Ranking nanobody variants against an Actinomycetes thioesterase

The target was a thioesterase from Actinomycetes: MRHEVTGADTAVSLGSGDVPVLATPRLIAWLEAATVRAAAPFTAPGRTTVGTEIRVRHLRATPVGGRVEVTAEAPAAEGRRLTFRVSAVDGAGELVADGEIHRVLVDRERFLASAPAAPAARPEGTEDSGNSKDSEG

The starting nanobody, numbered sequentially along its chain, was: QVQLVESGGGLVQPGGSLRLSCAASGFTFSYAAMTWVRQAPGKGPEWIAVIYGDVIHPRTDSTKGRFTISRDNAKNTLYLQMTSLKPEDTALYYCAKEGYFNAELDYRGPGTQVTVSS

Predicted starting complex, target first:
Amino acid sequence: MRHEVTGADTAVSLGSGDVPVLATPRLIAWLEAATVRAAAPFTAPGRTTVGTEIRVRHLRATPVGGRVEVTAEAPAAEGRRLTFRVSAVDGAGELVADGEIHRVLVDRERFLASAPAAPAARPEGTEDSGNSKDSEG
Amino acid sequence: QVQLVESGGGLVQPGGSLRLSCAASGFTFSYAAMTWVRQAPGKGPEWIAVIYGDVIHPRTDSTKGRFTISRDNAKNTLYLQMTSLKPEDTALYYCAKEGYFNAELDYRGPGTQVTVSS
Repeated sequence: MRHEVTGADTAVSLGSGDVPVLATPRLIAWLEAATVRAAAPFTAPGRTTVGTEIRVRHLRATPVGGRVEVTAEAPAAEGRRLTFRVSAVDGAGELVADGEIHRVLVDRERFLASAPAAPAARPEGTEDSGNSKDSEG
Repeated sequence: QVQLVESGGGLVQPGGSLRLSCAASGFTFSYAAMTWVRQAPGKGPEWIAVIYGDVIHPRTDSTKGRFTISRDNAKNTLYLQMTSLKPEDTALYYCAKEGYFNAELDYRGPGTQVTVSS
């Protein structure tokens, strides 16, 4: 899958850093999308995959206007778990990222029925302040 | 509370057949991915197969064509039909429930012993 880095794809734009280069979370989203495509032979009507684990090294910065090609290899299947080796290269062929992504085969209806019901919208100010305090400590 | 209780193990001669059952309670059985695992003396656990909805995901080649996983959602029961049994099939067999999200084992039963010997 081929991508061109836009201003909207940068760390400063996503809030994942303060530099105007391809954000790691955006690159991970592109790698995950490649695993969705690579998972297609393992799916059927009413069956899909969900992402569970991501282990990715982001090895090279890519500026706005730079090109990135992401690849997911055919997965190793162990029961319902699919393990993908992933990589990304830039327009010069230099390694931008590599890693491993896990997906799990689910039945769409059973998966959604097993998820908690959507909560009522939280009023502002009832957010978990304990997480913020734990992060500072 | 989740409970899984296996039955149907025992002593059987080589070439014989057994059907193992796993009675499940404490969760919505029809939503769960269920599996059979065996552990032979001195070996690590061997994942046989997973059943999720109506799809079977095999895990090991050593039981392929001889063991069949199935489920009856109306009875909350998981089955393992074993045929053409060999001495190397001797193991503790237990059923397990996978997490709905991550395919890791959430719960397992205490197991039922299968012994294949002359």

All structures and outcomes described here were computed, so calling a substitution favorable or unfavorable reflects a prediction and not a measured affinity.

The first trial made the substitution Y31W in CDR1, where the binder's Tyr31 rested against target Ala113. It was computed to be unfavorable. The variant could not be placed on the target with confidence, so there were no new contacts to interpret, although the larger indole may have been hard to accommodate beside the target helix.

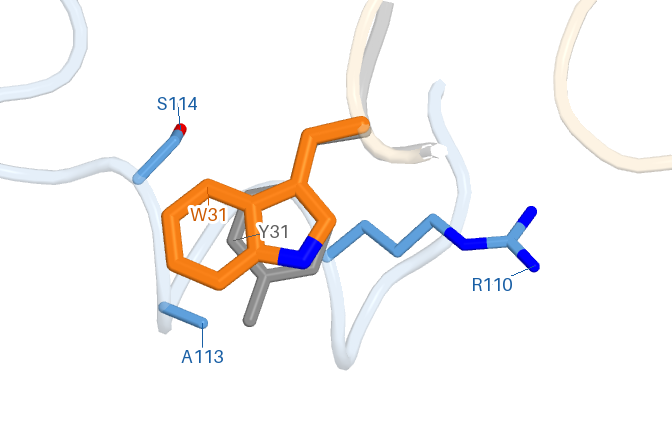
Y31W near target Arg110, Ala113 and Ser114, with the old side chain in gray, the new one in orange and target residues in blue. Dashes in these pictures mark polar contacts in a single prediction; a bond that most other predictions lack is treated as absent in the text.

G53Y put an aromatic ring on the binder's Gly53, a CDR2 residue that only grazed target Arg110. The computed effect was unfavorable, and no reliable binding arrangement emerged. The loop may need either the small size or the backbone freedom of glycine here.

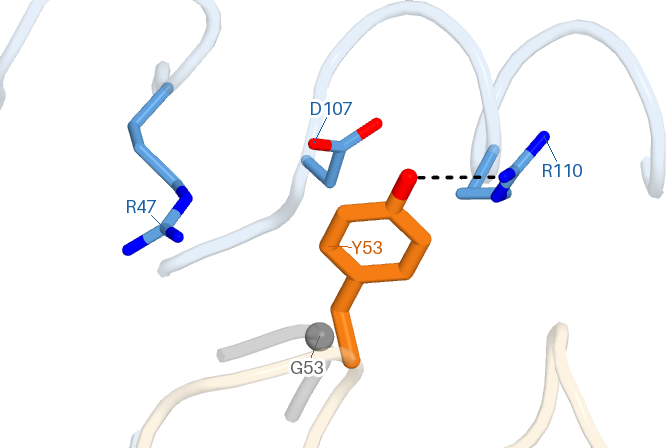
G53Y with target Arg47, Asp107 and Arg110.

Next came H57Y, also in CDR2, where His57 lay against the target loop residues Gly79 and Arg80. This substitution was computed to be favorable and entered the parent sequence, the best design so far and the basis for subsequent trials. Tyr57 kept both contacts and also reached target Leu105. Its longer side chain probably helped by spanning the loop and a hydrophobic spot on the nearby strand.

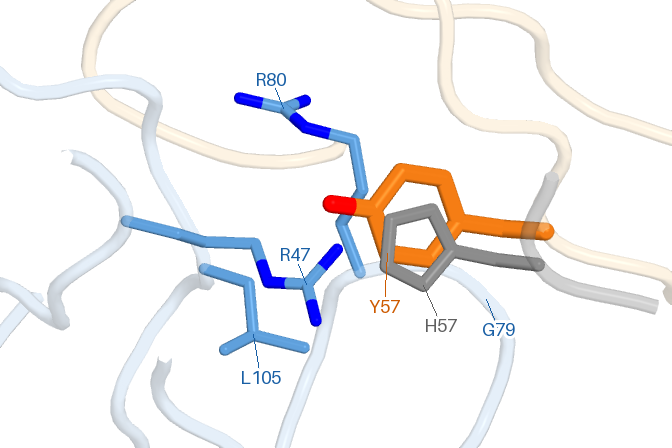
H57Y with target Gly79, Arg80 and Leu105.

Y57A then reduced that tyrosine, which covered target Gly79, Arg80 and Leu105, to a methyl group. The result was computed to be strongly unfavorable, and Tyr57 stayed. The model gave no trustworthy complex, but the order of tyrosine over histidine over alanine suggested that this position rewarded a broad packing surface.

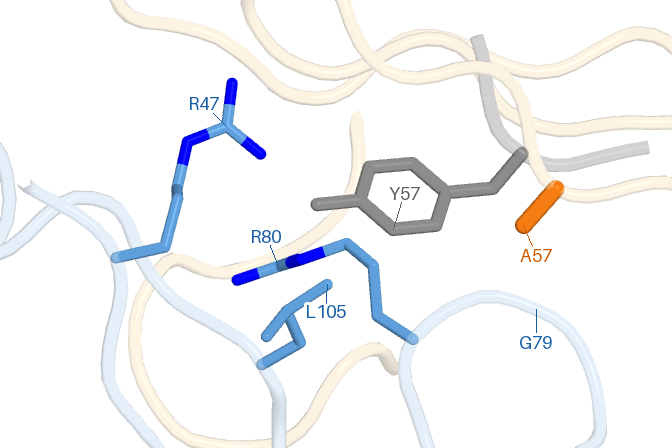
Y57A with target Gly79, Arg80 and Leu105.

In CDR3, N102I replaced an asparagine that made only glancing contact with target Thr52, Arg80 and Val104. It was computed to be unfavorable. Ile102 packed against Thr52, and the backbone of the binder's Gly99 gained a hydrogen bond to Arg80, so the contacts did not explain the decline. A bulky, beta-branched residue may have suited the loop poorly.

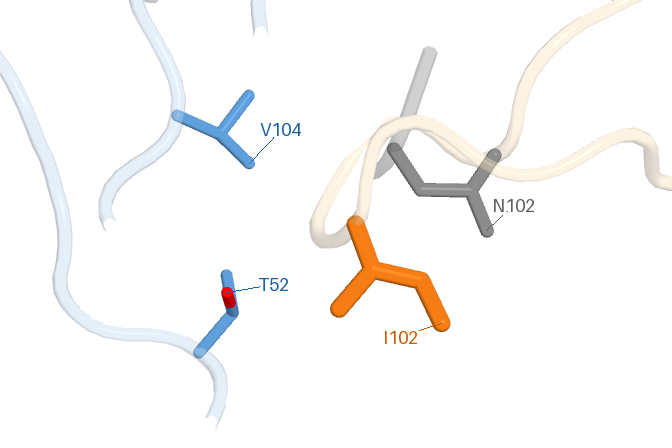
N102I with target Thr52 and Val104.

V55Q exchanged a CDR2 valine, in marginal contact with target Arg47, for a longer polar residue. The computed effect was essentially neutral, and the parent sequence kept Val55. Gln55 sat more fully against Arg47, but that extra contact brought no evident benefit.

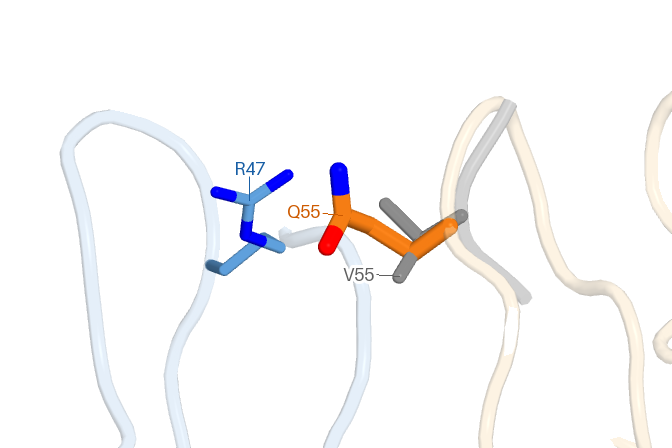
V55Q beside target Arg47.

The next trial combined V55L in CDR2 with G99P in CDR3. In the parent sequence, Val55 brushed target Arg47 and Gly99 brushed target Arg80. Together the substitutions were computed to be strongly unfavorable, leaving the binder's placement uncertain. Proline was a plausible cause because it restricts the backbone and removes an amide hydrogen, but neither change was tested alone.

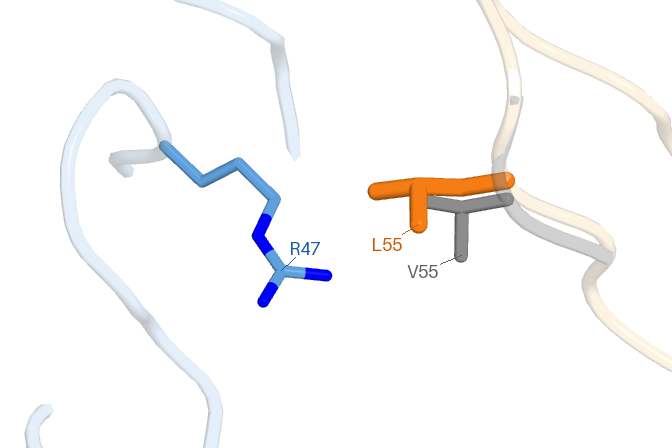
V55L beside target Arg47.

Y100K placed a flexible, positively charged side chain where the binder's Tyr100 leaned on target Ser114. This was computed to be unfavorable. Lys100 still touched Ser114 and hydrogen bonded to its backbone, while also contacting target Glu136 and bonding to it through its own backbone. These polar interactions apparently did not make up for losing the tyrosine.

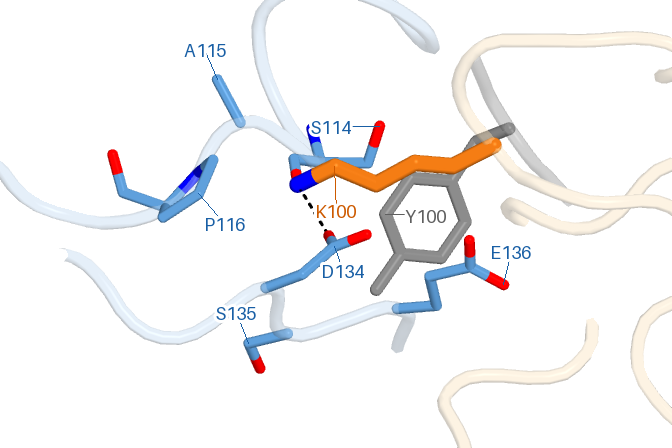
Y100K with target Ser114, Ala115, Pro116 and Glu136.

With A103E, an acid replaced a CDR3 alanine that sat at the fringe of target Arg80, Arg81 and Val104. The computed outcome was unfavorable. Glu103 packed against target Gly79, Arg80 and Arg81 and hydrogen bonded to the Arg80 backbone, but formed no salt bridge. Meanwhile the binder's Ala33 lost its contact with Arg80, suggesting that the longer side chain disturbed the fit around that arginine.

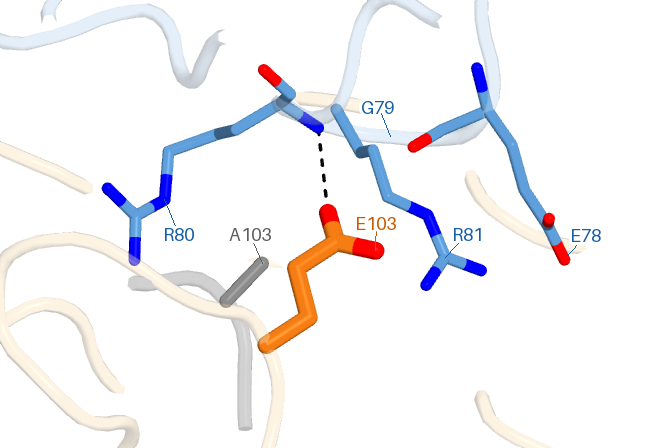
A103E with target Glu78, Gly79, Arg80 and Arg81.

A33Y enlarged the CDR1 alanine that lay directly against target Arg80. It was computed to be unfavorable, and the prediction did not settle on a dependable complex. With a methyl group already touching the arginine, there was probably little room for a ring.

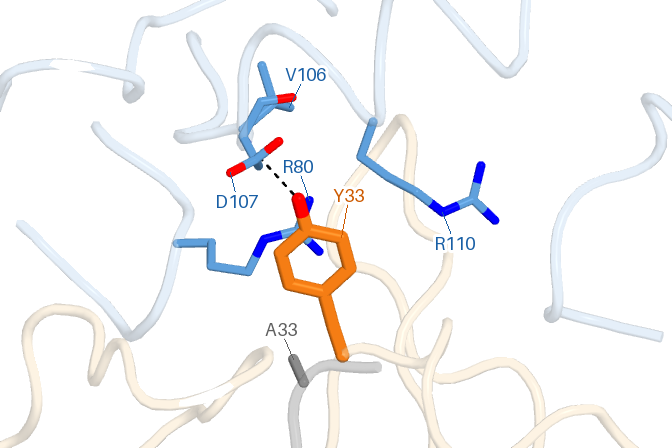
A33Y with target Arg80, Val106, Asp107 and Arg110.

Y31W was then paired with A103Q, changing both the tyrosine on target Ala113 and the alanine that skimmed target Arg80, Arg81 and Val104. The pair was computed to be unfavorable and yielded no convincing placement. Since Y31W had already fared poorly alone, the result said little about glutamine at binder position 103.

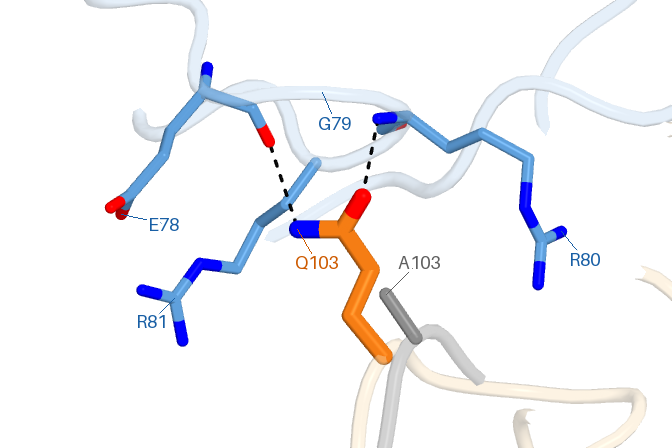
A103Q with target Glu78, Gly79, Arg80 and Arg81.

Another double substitution, Y52E with Y100G, replaced two binder tyrosines. Tyr52 in CDR2 lay across target Arg80, Val106, Asp107 and Arg110, while Tyr100 touched target Ser114. The combination was computed to be unfavorable. Glu52 formed a salt bridge and a backbone hydrogen bond with target Arg47, but Gly100 made only faint contact with target Arg80, Val106 and Phe111, and the binder's Ser30 lost its backbone hydrogen bond to Arg110. Removing both rings may have left this patch poorly covered, though the two effects could not be separated.

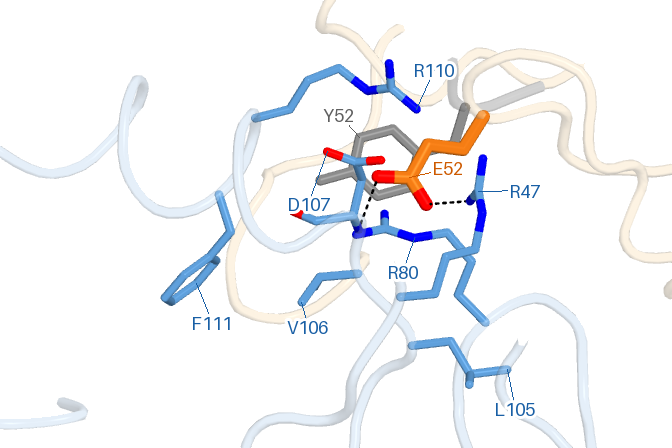
Y52E with target Arg47, Arg80, Val106, Asp107 and Arg110.

Y52D, made alone, put a short acid in place of the same ring on target Arg80, Val106, Asp107 and Arg110. It was computed to be favorable and joined H57Y in the parent sequence. Asp52 formed salt bridges with target Arg47 and Arg110, made a backbone hydrogen bond to Arg47 and packed against Arg80.

The surrounding interface also rearranged. The binder's Ser30 and Tyr31 gave up their respective contacts with target Arg110 and Ala113, and Tyr100 left target Ser114 for the patch that Tyr52 had occupied. The backbones of binder Gly99 and Tyr100 both gained hydrogen bonds to Arg80. The benefit probably came from matching the charge of an arginine-rich surface while making room for the CDR3 tyrosine, a move unavailable to the earlier variant with Gly100.

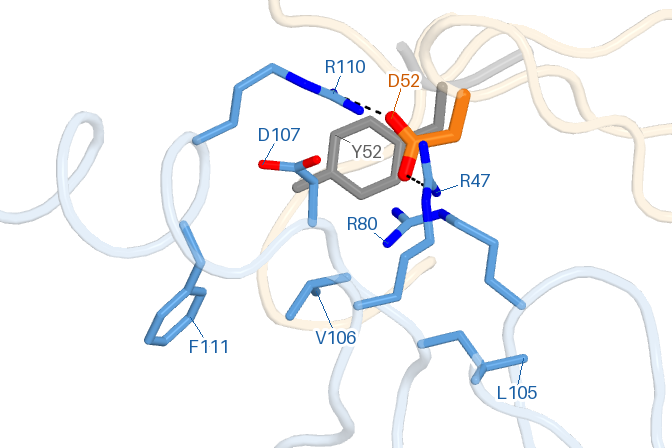
Y52D with target Arg47, Arg80, Val106, Asp107 and Arg110.

Y100Q altered that tyrosine in its new setting, where it packed against target Arg80, Val106, Arg110 and Phe111, and its side chain hydrogen bonded to Arg110 and the Asp107 backbone. The change was computed to be unfavorable. Gln100 turned to target Ser114, touching it and forming a hydrogen bond. The binder's Phe101 lost target Val50 and Thr52, and its Ala103 lost Arg80, so Tyr100 appeared to hold neighboring parts of CDR3 in place.

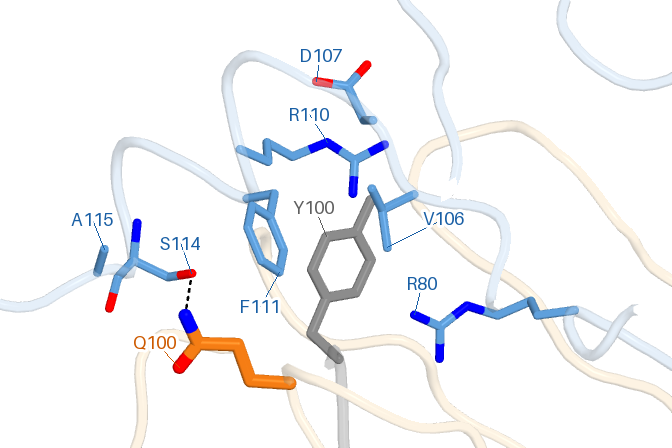
Y100Q with target Arg80, Asp107, Arg110, Phe111 and Ser114.

G99N and F101Y were introduced together. The binder's Gly99 had a backbone hydrogen bond to target Arg80, and Phe101 sat on target Val50, Thr52 and Phe111. The computed result was favorable, and both were carried forward. Asn99 preserved the backbone bond, while Tyr101 kept the ring's packing and added a hydrogen bond to the backbone of target Gly51. The binder's Asn102 also settled against Thr52. A hydroxyl meeting an available backbone group on a strand was an attractive explanation, but the credit belonged to the pair.

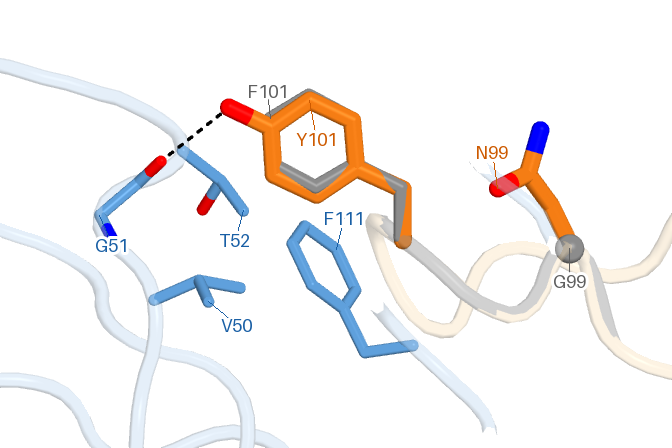
F101Y and G99N with target Val50, Gly51, Thr52 and Phe111.

Y100F removed only the hydroxyl of the binder's Tyr100, which bonded to target Arg110 and the Asp107 backbone while the ring lay among Arg80, Val106, Arg110 and Phe111. This was computed to be strongly unfavorable. Phe100 was left against target Phe111 and Ser114, and the binder's Tyr101 lost both its Val50 contact and its bond to Gly51. The hydroxyl probably fixed the ring in position, something aromatic packing alone could not do.

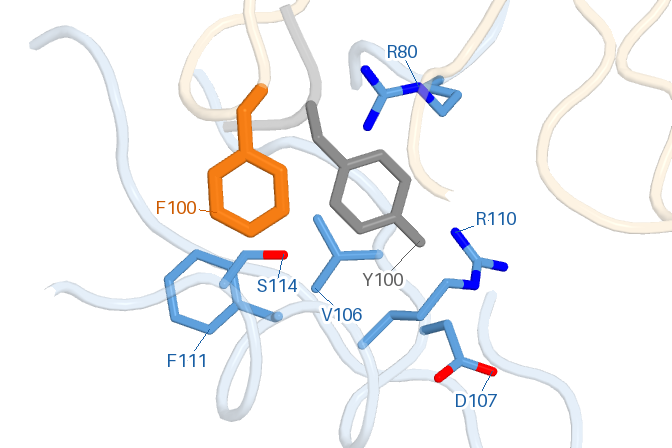
Y100F with target Arg80, Asp107, Arg110, Phe111 and Ser114.

N102S shortened the CDR3 asparagine that rested on target Thr52 and made a backbone hydrogen bond to target Arg81. The substitution was computed to be favorable and was kept. Ser102 had only light contact with target Thr52, Arg81 and Val104, so the contacts did not account for the gain. Taken with the isoleucine result in an earlier parent sequence, it suggested that the loop preferred a small polar residue here.

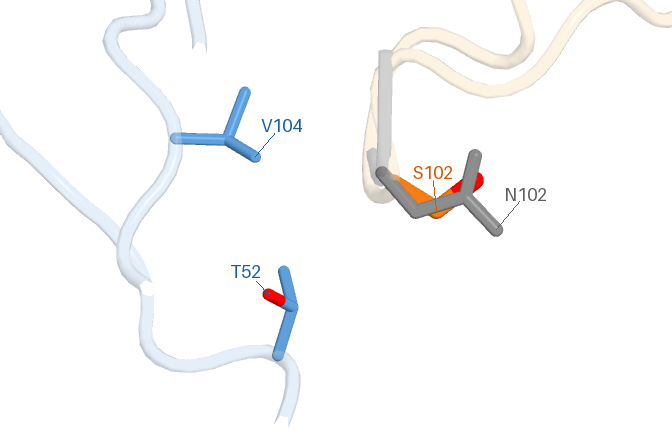
N102S with target Thr52 and Val104.

The best design overall carried Y52D, H57Y, G99N, F101Y and N102S. It was computed to be far more favorable than the start, and its interface was predicted with confidence. Its sequence was: QVQLVESGGGLVQPGGSLRLSCAASGFTFSYAAMTWVRQAPGKGPEWIAVIDGDVIYPRTDSTKGRFTISRDNAKNTLYLQMTSLKPEDTALYYCAKENYYSAELDYRGPGTQVTVSS

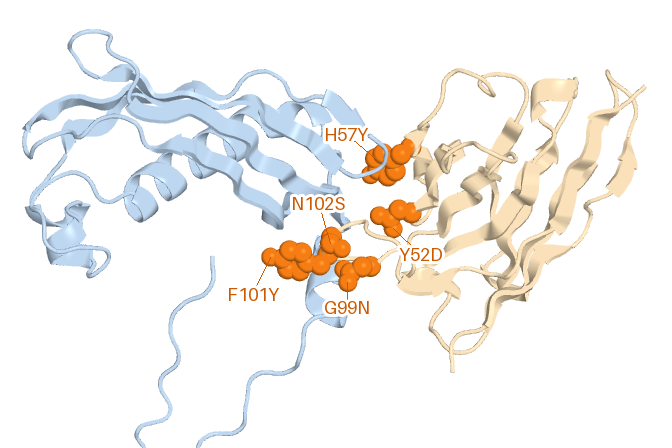
The whole final complex, with the target in pale blue, the binder in pale orange and the side chains that differ from the start as orange spheres.

Taken together, the predictions favored a binder organized around target Arg47, Arg80 and Arg110. In CDR2, that meant a short acid at position 52 to pair with Arg47 and Arg110, and a tyrosine at 57 to cover Gly79, Arg80 and Leu105 and, in the final model, hydrogen bond to Arg47. The binder's Glu98 and Arg59 added salt bridges to target Arg80 and Glu78 respectively, although neither was varied. In CDR3, the predictions favored Tyr100 with both its ring and its hydroxyl, Asn99 and Tyr101 as a pair, and a small serine at 102.

They disfavored added bulk at binder positions 31, 33 and 53, isoleucine at 102, glutamate at 103 and the combination of Leu55 with Pro99, while glutamine at 55 made little difference. Among single substitutions, the ones most worth avoiding in these models were stripping the ring from Tyr57 and the hydroxyl from Tyr100.